The target was a DNA methyltransferase from Bacillales.

Target sequence: MDEELRESILGALEQVIDPELGIDIVNLGLVYDLDLDDSGKCTVTMTLTAMGCPLAGVIVDQVQTALRDLPEVKETEVNIVWNPPWSKDRLSRYAKIALGIS

Starting nanobody, numbered sequentially along the chain: EVQLVESGGGLVQAGGSLRLSCAASGFKVRHNTMGWYRQAPGKQRVVVASINAGGGTAYPDSVKGRFTISRDNAKNTVYLQMNSLKPEDTAVYYCAKEDPLDPDTLHWGQGTQVTVSS

Computed backbone of the complex, before any changes:
């Protein structure tokens, strides 16, 4: 995947807000990996801050919506994983400030 | 190649204002979380403003209400407007791009000196 395209996909995902924390999923460190195949299928590998989160479906829908406007992305698959487990060490500096941590 | 070039630093009297610019190349500011950091003599580099790709901004309490981060996506440039400056704001100010998948990896500019006289 072209680095400029990878950046545009990640930038679009910064529109996807975790409704509990009010911070985008990229700055929360929830996105683990992106892949875009030759057919235009984008696979977003990500986690949630707690297993069994009742808002998982909302976040998955928002990811699909956020990437819909990118012409290179024809289809989006969201792959929720629990390993490695999320931790606060994955928060960006933006997220730490916004949440009032350190 | 990612490059960040800060400008606009200088000497200013307490209570004054200064606007810093960060010209970016090798990536698009509009797609990235960008930040301003500062390092005072003998202290660690700390974040003073951040803006995400969606336009959200965040500030630590020490500068909230006085500092404003903004960007011009057409010029690929990030700004820091600093108002009501205090001698404690004296530092080298750095523009930074955060790696979205690795928060320990940052791309830094060379920095611009801001000196606030009492």
């Amino acid at each position: 995947m072209d680095e400029e395209l990878r950046e545009s996909i990640l930038g679009a995902l910064e529109q996807v807000i975790d409704p509990e924390l009010g911070i985008d999923i990229v700055n929360l460190g929830l996105v683990y990996d992106l892949d875009l195949d030759d057919s235009g299928k984008c696979t977003v590998t990500m986690t949630l801050t707690a297993m069994g989160c009742p808002l998982a479906g909302v976040i998955v829908d928002q990811v699909q919506t956020a990437l819909r406007d990118l012409p290179e992305v024809k289809e989006t698959e969201v792959n929720i994983v629990w390993n490695p487990p999320w931790s606060k060490d994955r928060l960006s500096r933006y997220a730490k400030i916004a949440l009032g941590i350190s | 190649e990612v490059q960040l070039v800060e400008s606009g630093g200088g000497l200013v009297q307490a209570g004054g204002s200064l606007r810093l610019s960060c010209a970016a190349s090798g990536f698009k500011v509009r797609h990235n979380t960008m930040g301003w950091y500062r390092q005072a003599p003998g202290k660690q580099r700390v974040v003073v403003a951040s803006i995400n790709a969606g336009g959200g901004t965040a500030y630590p309490d020490s500068v909230k209400g006085r500092f404003t981060i903004s960007r011009d996506n057409a010029k690929n440039t990030v700004y820091l407007q600093m108002n009501s400056l205090k001698p404690e704001d004296t530092a080298v100010y750095y523009c930074a791009k955060e790696d979205p998948l690795d928060p320990d990896t940052l791309h830094w500019g060379q920095g611009t000196q801001v000196t606030v006289s009492s």

All structures described here, and every gain, loss or lack of effect, were computed rather than measured.

The first variant, N52->L in CDR2, ranked lower than the starting design, which remained the baseline. Asparagine had hydrogen-bonded to target D24 while resting against target Y94. Leucine, similar in size but lacking a polar group, kept only the Y94 contact. Binder T33 also lost its hydrogen bonds to target E14 and N27, so the cost probably came from disturbing a small polar network.

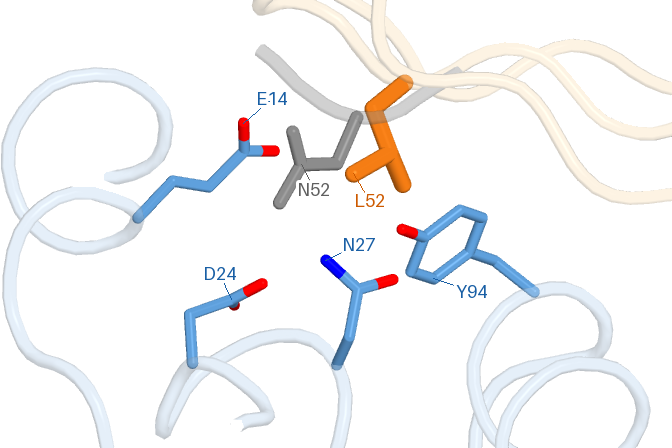
N52->L with target E14, D24, N27 and Y94, showing the old side chain in gray, the new one in orange and target residues in blue. Here and below, any dashes link polar atoms that lie close in one sampled model; the discussion ignores those that don't recur across predictions.

T57->V, also in CDR2, left predicted binding essentially unchanged and was not kept. Threonine had only grazed target Y94, and valine did the same. Exchanging a hydroxyl for a methyl group apparently mattered little at the edge of the interface.

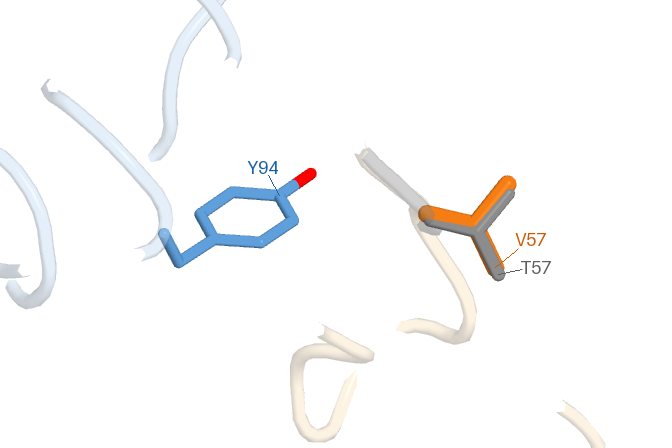
T57->V beside target Y94.

The replacement N52->M was predicted to impair binding. The flexible methionine lay against target E14 and Y94 but gave up the hydrogen bond to target D24. New contacts elsewhere, including a salt bridge from binder D99 to target R6, did not rescue the variant. As with leucine, nonpolar packing seemed a poor substitute for a compact polar group, and asparagine stayed.

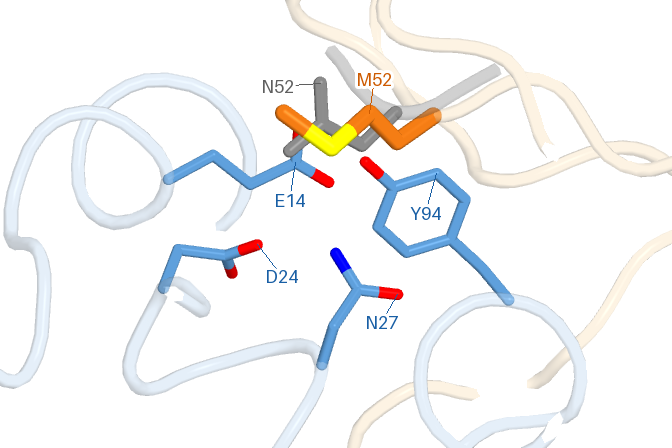
N52->M among target E14, D24, N27 and Y94.

In CDR1, T33->V underperformed in silico and was set aside. Threonine had hydrogen-bonded to target E14 and N27 and packed against target Y94. Valine has nearly the same shape without the hydroxyl, and it made only glancing contact with N27 and Y94. The bond from binder N52 to target D24 disappeared too. The likely problem was that valine removed polar contacts without supplying close packing in return.

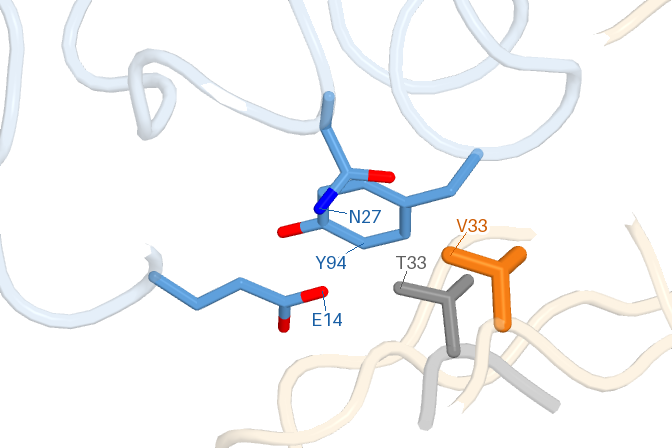
T33->V with target E14, N27 and Y94.

Next door, N32->K was expected to reduce affinity sharply. A hydrogen bond to target E7 became a salt bridge, which looks attractive in isolation. However, binder N52 lost its bond to target D24, and binder A53 no longer sat against target G11. Those losses also occurred in milder cases, so the contacts did not explain the size of the drop. The longer, charged side chain may have been costly to accommodate and strip of water. The baseline kept N32.

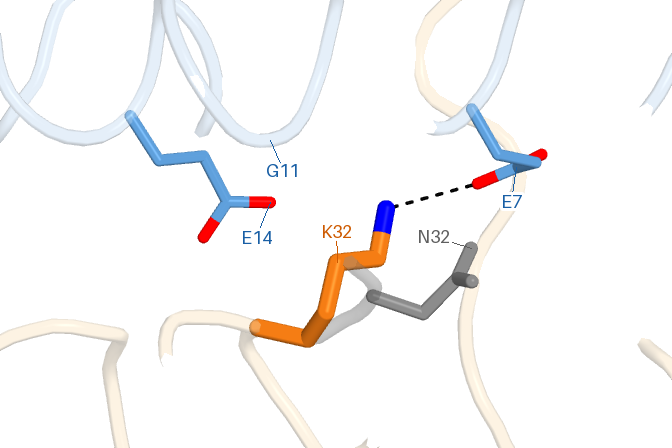
N32->K near target E7, G11 and E14.

The CDR2 variant N52->Y ranked far lower than the baseline and was discarded. The aromatic ring pressed against target E14, N27 and Y94, but the bond to target D24 was gone, as were those from binder T33 to E14 and N27. Tyrosine plausibly crowded the very residues that T33 had engaged, widening its own contact at a neighbour's expense.

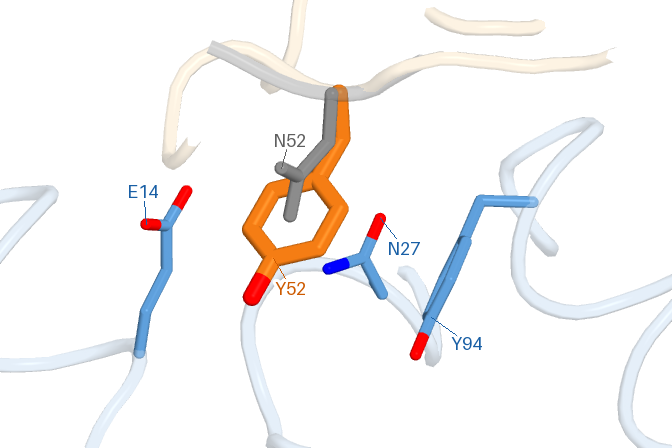
N52->Y with target E14, N27 and Y94, the old binder superimposed on the new pose.

G54->Q, in the same loop, was predicted to improve binding. Glycine, with no side chain, had scarcely reached target E14. Glutamine packed against that residue and hydrogen-bonded to the backbone of target G11, probably giving CDR2 a better hold on this helix. Other contacts shifted as well: binder N52 moved its hydrogen bond from target D24 to Y94, binder P60 met target I97, and binder N32 lost its bond to target E7. This variant became the baseline.

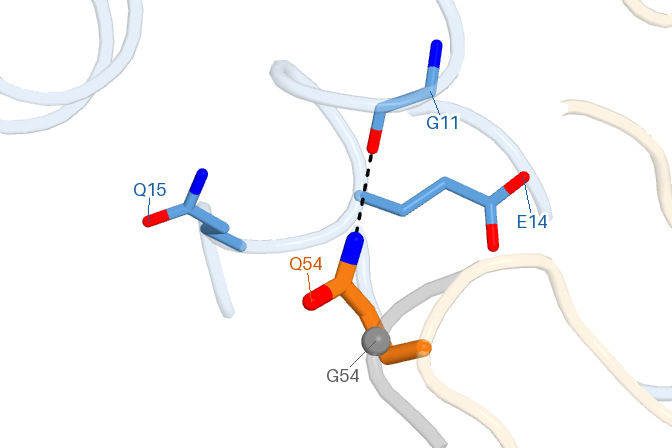
G54->Q alongside target G11, E14 and Q15.

On that background, N32->Q in CDR1 made no appreciable difference to the ranking and was not retained. Asparagine now only brushed target E7, and glutamine, one methylene longer, made equally faint contact with target E7 and E14. A neutral amide of either length appeared acceptable where lysine had not been.

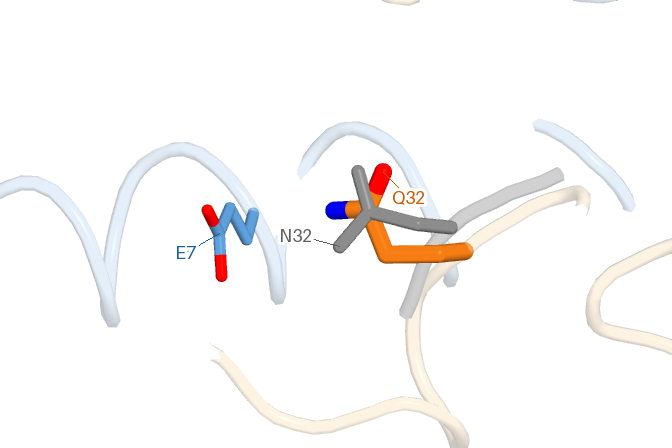
N32->Q next to target E7.

The CDR2 replacement G56->I performed on a par with the baseline in silico. Despite its added bulk, isoleucine merely skimmed target Y94, as glycine had. A hydrophobic group generally helps only when it becomes buried, and this one apparently found little to cover. Glycine remained.

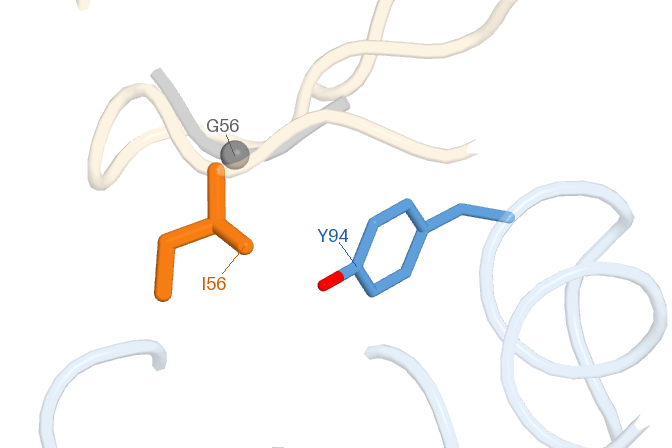
G56->I near target Y94.

T57->L was predicted to be neutral for binding and was not carried forward. Leucine engaged target Y94 no more closely than threonine did. Together with the earlier valine, this suggested that the side chain at position 57 contributed little to the interface.

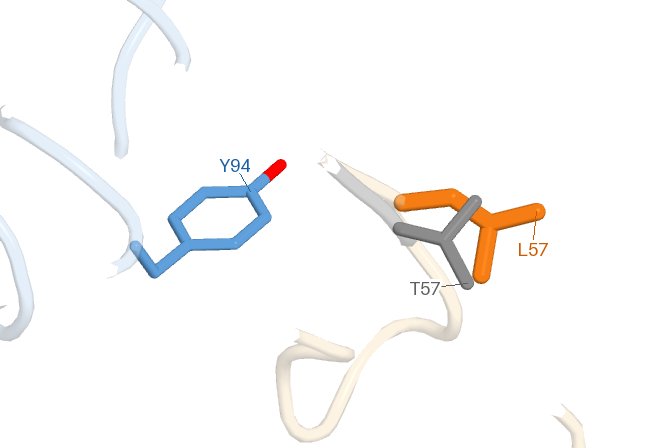
T57->L with target Y94.

Tried again in the presence of Q54, T33->V was predicted to diminish binding. In this baseline threonine hydrogen-bonded to target N27, whereas valine again lay only loosely against N27 and Y94. Binder H31 and Y37 also lost their packing against target S8 and R93, respectively, although polar contacts formed elsewhere. The same result in two backgrounds pointed to a need for firm contact with N27, and threonine stayed.

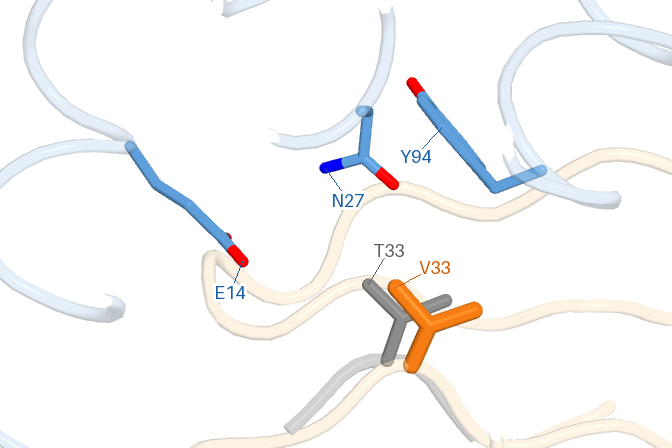
T33->V shown against target E14, N27 and Y94.

S50->D in CDR2 underperformed by a wide margin in silico. Serine had rested against target Y94. Aspartate kept that contact, reached target I97 and hydrogen-bonded to the Y94 backbone, while binder E98 lost its contact with target S92 and its bond to the backbone of target R93. Placing a charge against a largely hydrophobic patch probably cost more than the added contacts returned, and the variant was dropped.

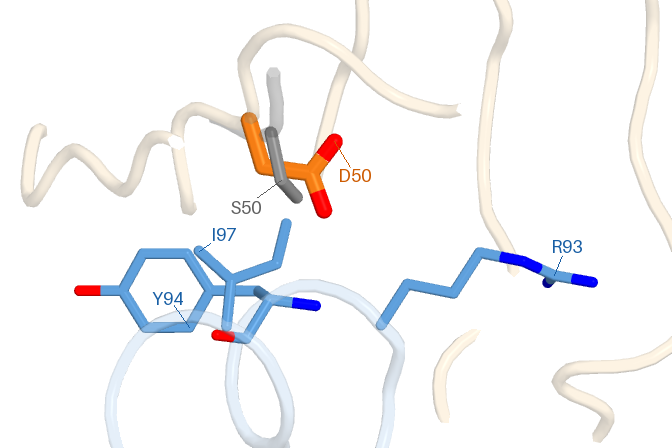
S50->D beside target R93, Y94 and I97.

The opposite charge, S50->R, was expected to reduce affinity severely. The variant could not be placed reliably on the target, so no new contacts could be compared with serine's packing against target Y94. Arginine may simply have been too large for the space, or its charge as unwelcome as that of aspartate. Serine was retained.

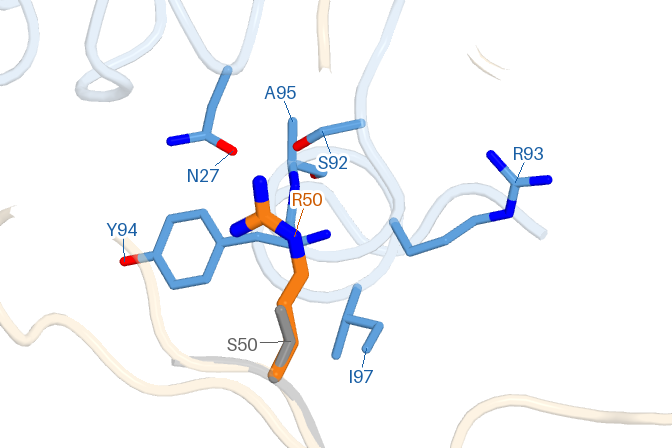
S50->R superimposed on the earlier design's pose, with target N27, S92, R93, Y94, A95 and I97.

With F27->K in CDR1, the design ranked lower. Phenylalanine had hardly contacted target E7, while lysine formed salt bridges with target E3 and E7. Against this, binder K28 lost its backbone hydrogen bond to E7, and binder Y37 and A53 lost packing against target R93 and E14, respectively. Phenylalanine here often supports the fold of CDR1, so its removal may have unsettled the loop. F27 stayed in the baseline.

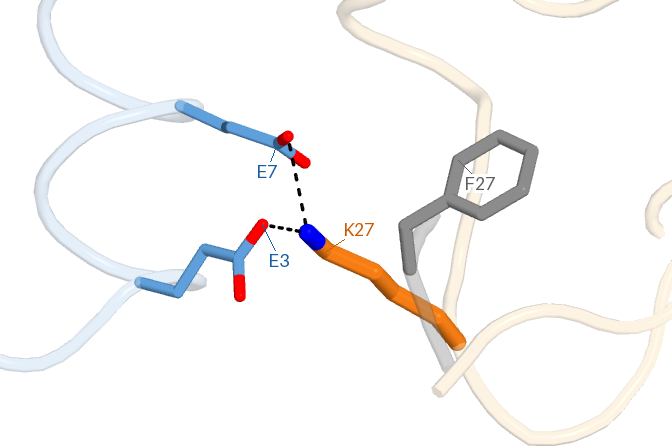
F27->K with target E3 and E7.

N52->T in CDR2 was predicted to boost binding. Asparagine had both packed against and hydrogen-bonded to target Y94. Threonine preserved the packing and bonded to target E14 instead. In CDR1, binder N32 regained its bond to target E7, and binder K28 settled against target E4 while losing its backbone bond to E7. Unlike leucine, methionine and tyrosine, threonine is both small and polar, which probably suited this confined site. It joined Q54 in the baseline.

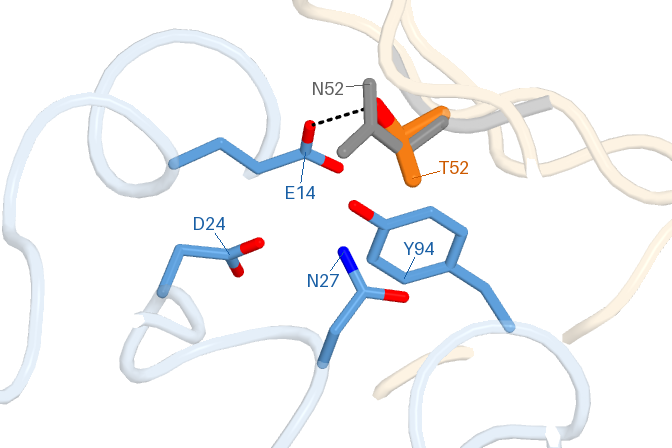
N52->T amid target E14, D24, N27 and Y94.

The CDR1 variant T33->I outperformed that baseline in silico and was adopted. The hydrogen bond to target N27 gave way to packing against the same residue, and binder L101 gained contact with target R6. A hydroxyl was therefore not essential at position 33. Isoleucine's extra carbon may have closed a gap that valine left open, although valine was never tried alongside T52, so the changed surroundings could also have contributed.

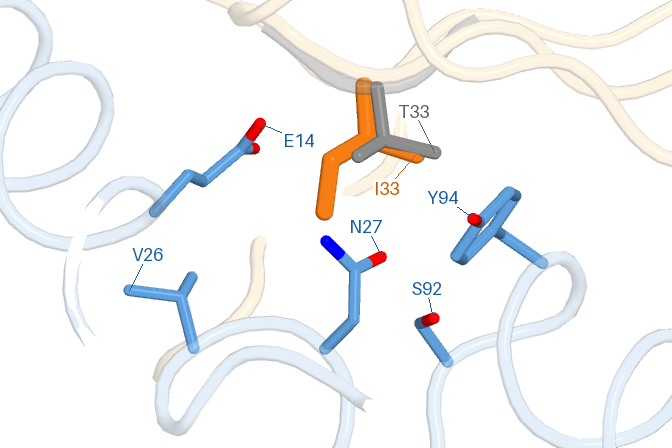
T33->I with target E14, V26, N27, S92 and Y94.

The best design overall combined T33->I, N52->T and G54->Q. It ranked far higher than the starting nanobody, and its interface was predicted with confidence.

Final sequence: EVQLVESGGGLVQAGGSLRLSCAASGFKVRHNIMGWYRQAPGKQRVVVASITAQGGTAYPDSVKGRFTISRDNAKNTVYLQMNSLKPEDTAVYYCAKEDPLDPDTLHWGQGTQVTVSS

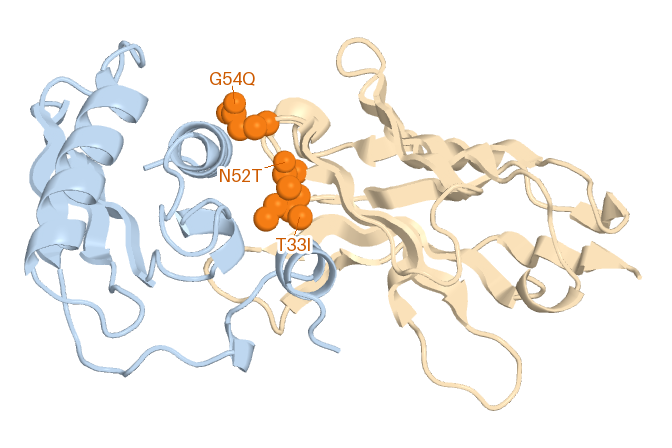
The final complex, with the target in pale blue, the binder in pale orange and the side chains that differ from the start as orange spheres.

For this target, the predictions favored a binder closely fitted to the surface around target G11, E14, N27 and Y94. Binder position 52 did best with a small hydrogen-bonding side chain, position 54 with a glutamine able to reach the helix backbone, and position 33 with a residue firmly engaging N27, isoleucine being the best tried. A small, uncharged serine suited position 50 against target Y94, and a neutral amide suited position 32 near target E7.

The rest of the modelled interface relied largely on residues that were never varied. In CDR3, K97 and D99 paired with target E7 and R6, P100 and L101 covered a patch including target L10, V26 and V31, and E98 and P103 hydrogen-bonded to target R93. Framework residues Y37 and V47 added packing around target R93 and I97.

The predictions disfavored charge at binder position 50, lysine at 27 or 32, nonpolar or bulky side chains at 52, and valine at 33, while added hydrophobicity at 56 or 57 brought nothing. Across the series, they rewarded a side chain's fit to its surroundings more consistently than an extra salt bridge or a wider spread of contacts.